The surface this antibody Fv covers on its target, a DUF2778 domain-containing protein from Enterobacterales, is made of a helix, a stretch of strand and loop rich in small residues, and a loop bearing several charged side chains. The structures below, like every gain or loss in binding, are computed rather than measured.

Target sequence: MAHWTYRQSTGELFRDNKFIERGYSGVLTNKNNPDREQVRGMGPIPRGTWKIGSTGTGNGPLTITLIHIRGNSYARDMSTFRMHGEKRHGTPGFASAGCIIMGPRTRLLVSNDHGALLEVIR

Starting Fv: VH: QVQLVESGGGVVQPGRSLRLSCAASGFTLSDSFMHWVRQAPGKGLEWVAVIYGLSNVKSYIESVKGRFTISRDNSKNTLYLQMNSLRVEDTAVYYCALTPVEDPGSIENWGQGTLVTVSS VL: DVVMTQSPLSLAVTLGQPASISCRSTQSLDDYDDGDPVNWFQQRPGQSPRRLIYKVSERDSGVPDRFSGSESGTDFTLKISRVEAEDVGLYYCMQGSQDPKTFGQGTKVEIK

Here is the predicted structure of the unmutated complex.
């Protein structure tokens, strides 16, 4: 089973320690800011252990549910964390209220690892 | 260049099975989303099923769930549709179609189609 | 499921005159994808479908500039500025934002 890592401060995603893509999580001055992970609706996905869940089309094609397993989610994990694509309209870089934003090729790779762990680190 | 060639259609009685194939070339099947889309004689297009990438994620229209199975063999660059418990209303030309991973909401390329006729 | 409703279902046009086909979705086609909620396809008599328009308004390779696509809310429009004889056939919209992907009923374009 592959092991995924997302670094909050850089937006970098790794699979088995190999770099895959630089995306982002969070919005405005909270984007990719580990010190803002507690801020609901603005900060990056909180540090901790997450699991790659099901893939659907809730936020467009290849929307991947992320399931909190361990760590402090600041009660932000109730129903809201996904990996999905960029907004079609508006300014790029504003698609996340905490979800991880990655390109479609990366989301395809992640979707094949349903049940694998995603470690979110600083 | 992308090419999609369907085969396996034919005339069968209701309740029987068929397996459709789509031979793909000019791209890597695991890097693309592949679809089956059907068109009943004289009718419109109906999306049937999709398989995303490496076959872990599949989706179907409700009327075929439990009867049809989309699958692929990446070593042969071939997409399949196993159609069980066929009904007269499944009569259609079945198209294989491709979505590039970079534009996941689209259908970019279509095969020529293979005719499935279900009649008693 | 998202329903795409096309209008008109049949359209007879004099050569050189404009044609317009509309397609309405039953719900908003979400902004959280990589920008392609609606495609338009042309199916000439006896042929398989061909993509004309993707990302609502982008022409596919080799599609003449007399074809254009646009949106307003849940309404999507394909326009042909001057219909030519080769434009005869069936035209379909499709939403790709949500599974199951869904097509409009089709519009038959003919020369009168």
């Amino acid at each position: 089973m592959a092991h995924w890592t997302y670094r909050q401060s850089t937006g970098e995603l790794f699979r088995d320690n190999k770099f895959i893509e630089r995306g982002y999580s969070g919005v405005l001055t909270n984007k990719n800011n580990p010190d803002r992970e507690q801020v609901r609706g603005m900060g990056p996905i909180p540090r901790g252990t997450w699991k790659i869940g099901s893939t659907g089309t809730g936020n467009g094609p290849l929307t991947i549910t992320l399931i909190h397993i361990r760590g402090n989610s600041y009660a932000r994990d109730m129903s809201t964390f996904r990996m999905h694509g960029e907004k079609r309209h508006g300014t790029p870089g504003f698609a996340s209220a905490g979800c991880i934003i990655m390109g479609p090729r990366t989301r395809l790779l992640v979707s094949n690892d349903h049940g694998a762990l995603l470690e979110v680190i600083r | 260049q992308v090419q999609l060639v369907e085969s396996g259609g034919g005339v069968v009685q209701p309740g029987r099975s068929l397996r459709l194939s789509c031979a793909a070339s000019g791209f890597t099947l695991s890097d693309s989303f592949m679809h089956w889309v059907r068109q009943a004689p004289g009718k419109g297009l109906e999306w049937v099923a999709v398989i995303y990438g490496l076959s872990n994620v599949k989706s179907y229209i409700e009327s075929v769930k439990g009867r049809f199975t989309i699958s692929r063999d990446n070593s042969k660059n071939t997409l399949y549709l196993q159609m069980n418990s066929l009904r007269v209303e499944d009569t259609a030309v079945y198209y294989c179609a491709l979505t590039p991973v970079e534009d996941p909401g689209s259908i970019e390329n279509w095969g020529q189609g293979t005719l499935v006729t279900v009649s008693s | 499921d998202v329903v795409m409703t096309q209008s008109p279902l049949s359209l007879a046009v004099t050569l050189g005159q404009p044609a317009s086909i509309s397609c309405r979705s039953t719900q908003s086609l979400d902004d959280y994808d990589d920008g392609d909620p609606v495609n338009w396809f042309q199916q000439r008599p006896g042929q398989s479908p061909r993509r004309l328009i993707y990302k609502v308004s982008e022409r596919d390779s080799g599609v003449p500039d007399r074809f254009s696509g646009s949106e307003s809310g849940t309404d999507f429009t394909l326009k042909i500025s001057r219909v030519e004889a080769e434009d005869v056939g069936l035209y379909y919209c499709m939403q790709g934002s949500q599974d199951p992907k869904t097509f409009g009923q089709g519009t038959k374009v003919e020369i009168k």

Binder residues carry H: for the heavy chain or L: for the light chain, and target residues have no prefix. Numbering is sequential along each chain. Each mutant is compared with the template, the best design up to that point.

At the start, H:V101 lies against P104, R105 and L108 on the helix, H:D31 forms a salt bridge with R105, and H:F33 covers L62 and L108. The light chain meets the loops, with L:Y32 against N59, H84 and K87.

What does L:D30Y + L:G96D do to the starting design?

Prediction: Affinity is much lower. L:D30 in CDR-L1 has no stable contact beforehand, and L:G96 in CDR-L3 only grazes P61. The mutant cannot be placed on the target with confidence, so its contacts are unknown. A carboxylate may be unwelcome beside the nonpolar ring of P61, but either substitution could be responsible.

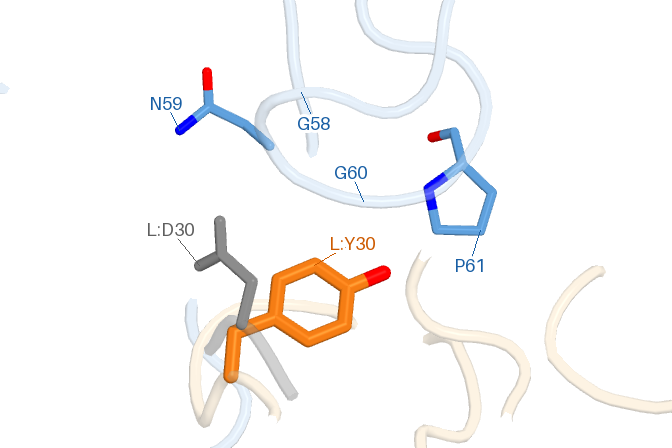
L:D30Y near G58, N59, G60 and P61, with the mutant laid onto the template's pose, the old side chain gray, the new one orange and target residues blue. The close-ups each come from a single predicted structure, whose polar contacts are dashed; the text follows the consensus of the predictions, so the two can differ.

How does H:E102Y + L:G35Q fare?

Prediction: The computed affinity falls sharply. In the template, H:E102 in CDR-H3 brushes P104 and R105, and L:G35 in CDR-L1 brushes R88. No reliable pose emerges for the mutant. Possible costs are the loss of a negative charge near R105 and of glycine's flexibility in the loop.

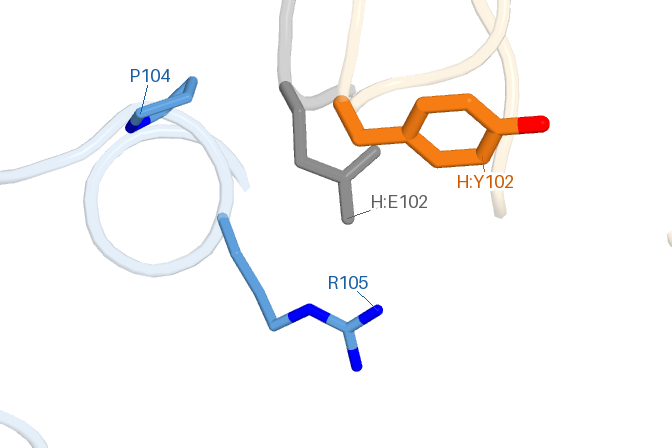
H:E102Y beside P104 and R105.

What follows from H:Y52T + L:G96S?

Prediction: Affinity is lower. H:Y52 in CDR-H2 rests on L62, whereas the smaller threonine merely skims L108, and serine at L:96 loses the faint contact with P61. H:L54 now meets L108 and H:N56 hydrogen-bonds to S111, yet these gains evidently do not compensate. The loss cannot be assigned to one substitution.

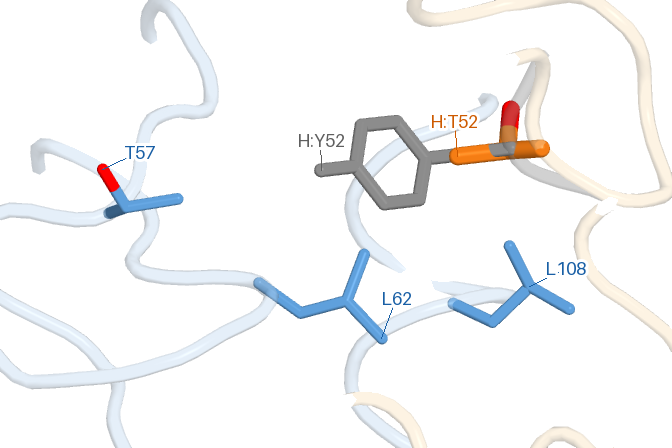
H:Y52T with T57, L62 and L108.

What is the effect of H:V57I + L:L29Y?

Prediction: The modelled affinity is higher. Isoleucine at H:57 in CDR-H2 keeps valine's contact with T55 and offers a little more nonpolar surface. In CDR-L1, L:29 goes from grazing R88 to hydrogen-bonding with it through the binder's backbone, so the ring may act by adjusting the loop. H:Y52 also reaches T55, and L:Q98 bonds to the backbone of T57. Either substitution may contribute, and both pass into the new template.

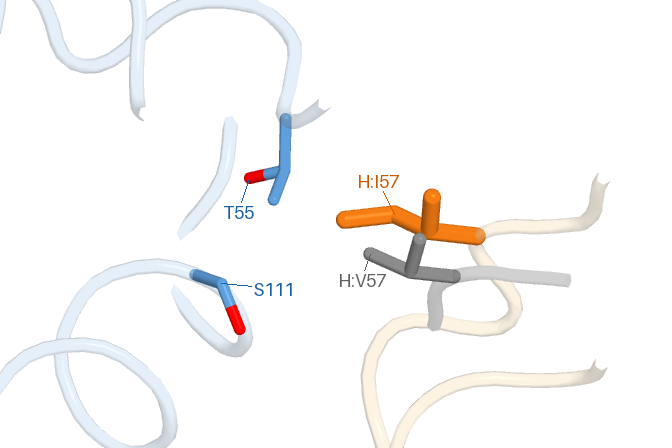
H:V57I with T55 and S111.

How does H:S55Y + H:E102Q compare with this template?

Prediction: Its affinity is far lower. H:S55 in CDR-H2 sits against N112 and bonds to it through its own backbone. Tyrosine spreads over N112, D113 and H114 but lacks that bond. H:E102 forms a salt bridge with R105 in this template, while neutral glutamine only brushes P104 and R105. The lost polar interactions probably outweigh the broader contact.

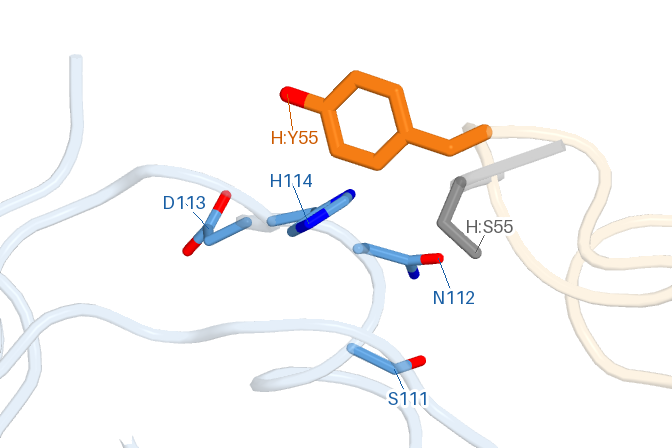
H:S55Y alongside S111, N112, D113 and H114.

What happens with H:D31K + H:S55D?

Prediction: Much lower affinity results, with no dependable pose. H:D31 in CDR-H1 lightly touches R105 and L108 in the template, so lysine would bring a positive charge close to an arginine. Aspartate at H:55 might also disturb the fit against N112. Both explanations are inferred from the old contacts alone.

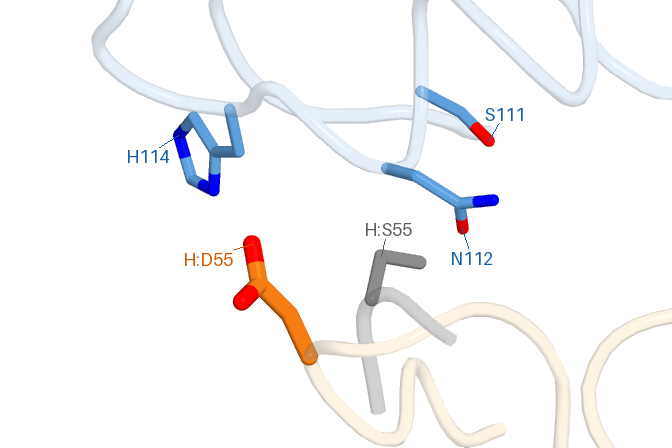
H:S55D near S111, N112 and H114.

Where does H:P104Y + L:Y32R leave the design?

Prediction: Expected affinity drops a long way. H:P104 in CDR-H3 nestles against the target's P61 and P104, and L:Y32 in CDR-L1 lies on N59 and H84. The mutant's placement is uncertain, but exchanging a compact, rigid proline for tyrosine and an aromatic ring for a flexible cation plausibly disrupts both patches.

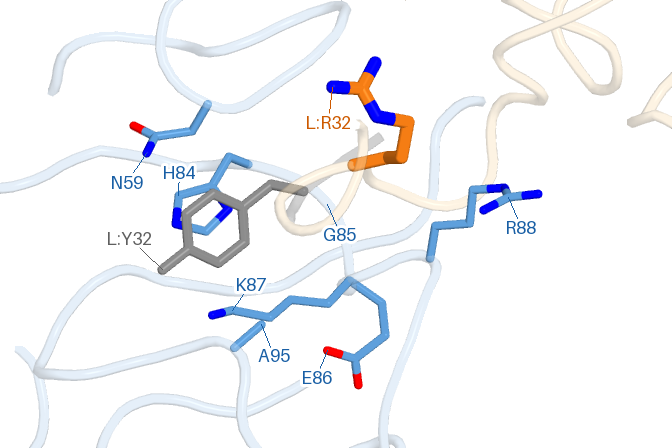
L:Y32R among N59, H84, K87, R88 and A95.

What comes of H:G53N + H:L54R, neighbours in CDR-H2?

Prediction: Affinity is much lower. Glycine only skims L108 and N112, while asparagine presses against both and hydrogen-bonds to S111. Arginine keeps the backbone bond from H:54 to N112 and also leans on that residue. However, H:S55 loses its hold on N112, and the salt bridge to R107 passes from L:D34 to L:D33. The added contacts may come at the price of a less favorable overall fit.

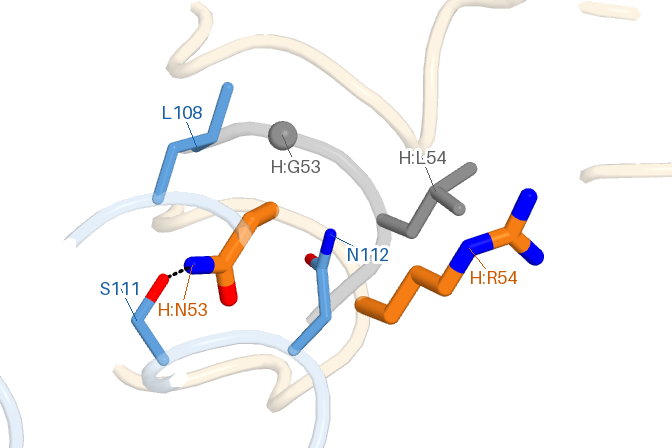
H:G53N + H:L54R with L108, S111 and N112.

How does the template respond to L:Y32F + L:D99P?

Prediction: Computed affinity ends up far lower. Lacking the hydroxyl, the ring at L:32 leaves N59 and H84 for G60. Proline at L:99 in CDR-L3 still touches T57 but loses the backbone hydrogen bond, perhaps because it has no amide hydrogen and constrains the loop. New polar contacts form in CDR-L1, while H:Y52 and H:I57 both part from T55.

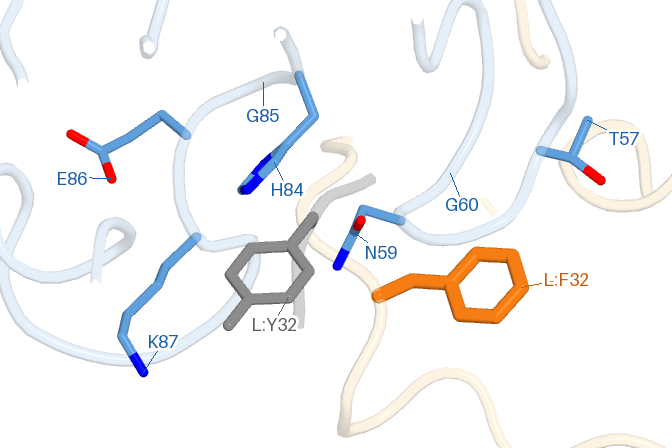
L:Y32F with T57, N59, G60 and H84.

What about L:D33E + L:G96L?

Prediction: This mutant has much lower affinity. In CDR-L1, L:33 exchanges glancing contacts for a closer fit and a backbone-to-backbone bond with E86. Leucine at L:96 only grazes P61, as glycine does. Salt bridges to K87 and R88 appear, but L:Y32 loses H84 and H:Y52 loses T55. Bulk at L:96 may displace neighbouring loops, though its effect is not isolated.

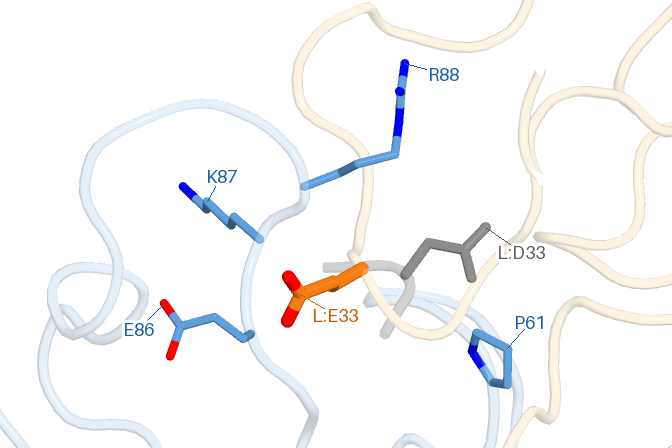
L:D33E beside P61, E86, K87 and R88.

What does H:Y52V + L:Y32W change?

Prediction: Affinity is higher. Tryptophan keeps N59 and H84, and its larger ring extends to A95. Valine at H:52 gives up T55 and L62 and only skims L108, while H:S55 trades its bond with N112 for one to the backbone of S111. The wider aromatic contact is a plausible source of the gain, although neither substitution is tested alone. Both join the template.

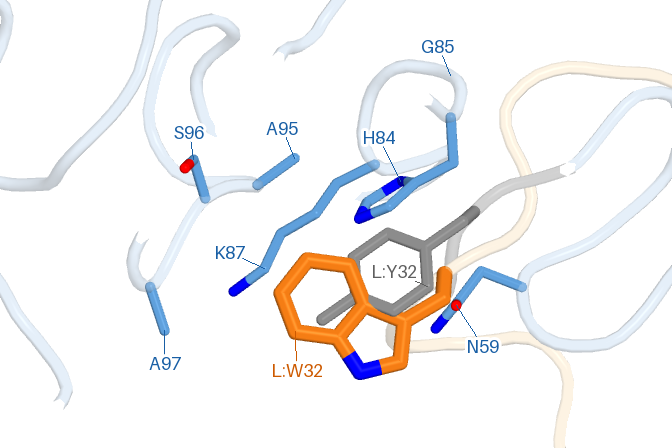
L:Y32W with N59, H84, K87, A95 and S96.

How does L:Y29F + L:D30Q turn out?

Prediction: The modelled affinity is lower. Phenylalanine loses the slight contact of L:Y29 with R88. L:D30 rests on H89 in this template, whereas glutamine only brushes G58 and N59. H:V101 gains contact with P104, but CDR-L1 seems to hold the charged loop less well.

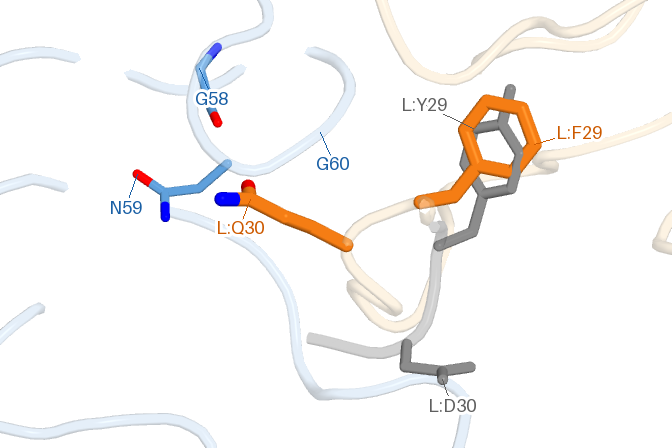
L:Y29F + L:D30Q near G58, N59 and G60, with the old binder laid onto the new pose.

What is the outcome of H:G53E + L:V56D?

Prediction: Affinity falls steeply. In CDR-L2, aspartate turns valine's marginal contact with R88 into a salt bridge. Glutamate at H:53, however, finds no steady partner where glycine skims L108 and N112, and H:S55 loses its bond to S111. As with H:G53N, a side chain here may unsettle CDR-H2.

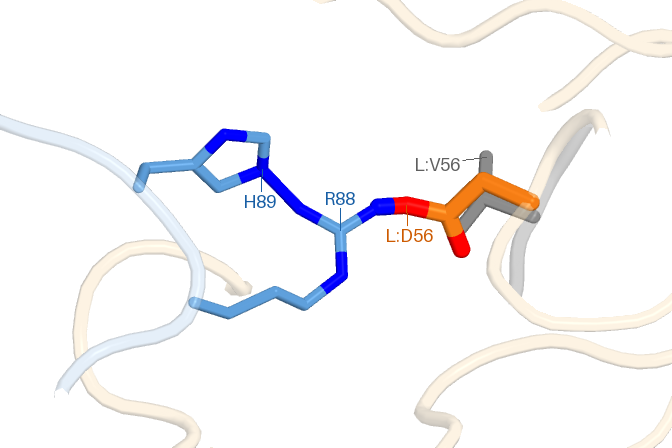
L:V56D next to R88 and H89.

What does H:D31E + L:G96I do?

Prediction: Expected affinity is far lower. Glutamate preserves the salt bridge from H:31 to R105, isoleucine loses glycine's light touch on P61, and L:D36 gains a salt bridge with R88. These contacts do not explain so large a drop. Every mutant that replaces L:G96 fares worse, which suggests that CDR-L3 needs glycine's small size or flexibility there.

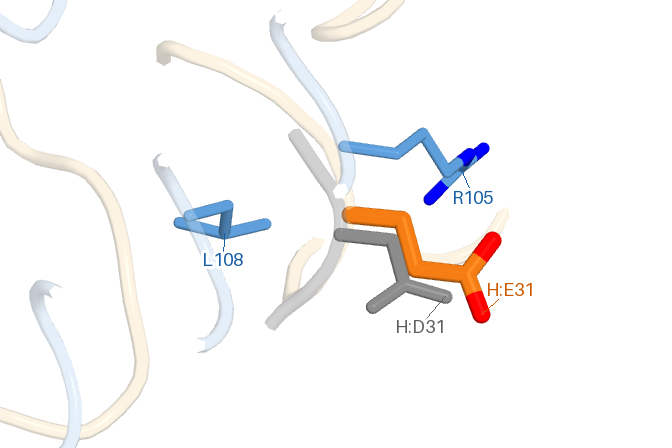
H:D31E with R105 and L108.

The best design overall carries H:Y52V + H:V57I + L:L29Y + L:Y32W. Its predicted affinity is higher than that of the starting Fv, and its interface is modelled with moderate confidence.

Final Fv: VH: QVQLVESGGGVVQPGRSLRLSCAASGFTLSDSFMHWVRQAPGKGLEWVAVIVGLSNIKSYIESVKGRFTISRDNSKNTLYLQMNSLRVEDTAVYYCALTPVEDPGSIENWGQGTLVTVSS VL: DVVMTQSPLSLAVTLGQPASISCRSTQSYDDWDDGDPVNWFQQRPGQSPRRLIYKVSERDSGVPDRFSGSESGTDFTLKISRVEAEDVGLYYCMQGSQDPKTFGQGTKVEIK

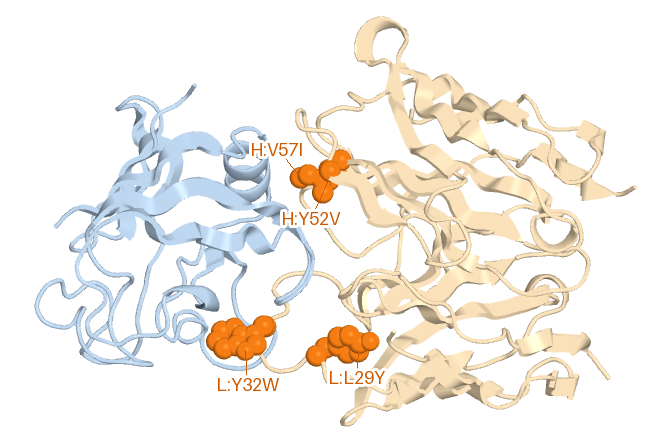
The whole final complex, with the target pale blue, the binder pale orange and the side chains that differ from the start as orange spheres.

On the target's helix, the predictions favor acidic side chains facing the arginines: H:D31 and H:E102 at R105, and L:D34 at R107. Nonpolar residues fill in nearby, with H:V101 on R105 and L108, H:P104 on P61 and P104, H:F33 on L62 and H:I57 on T55. H:L54 and H:S55 hydrogen-bond to N112 and S111, while H:52 need not be aromatic.

On the loops, they favor a large aromatic at L:32 spanning N59, H84 and A95, hydrogen bonds from L:Q98 and L:D99 to T57, CDR-L1 backbone bonds to E86 and R88, and the framework acid L:E71 at R88. Because substitutions come in pairs, the cautions are tentative: avoid replacing H:G53 or L:G96, removing negative charge near R105, or putting tyrosine or aspartate at H:55. Extra salt bridges to R88 do not ensure higher predicted affinity, so preserving the existing fit appears to matter more than adding charge pairs.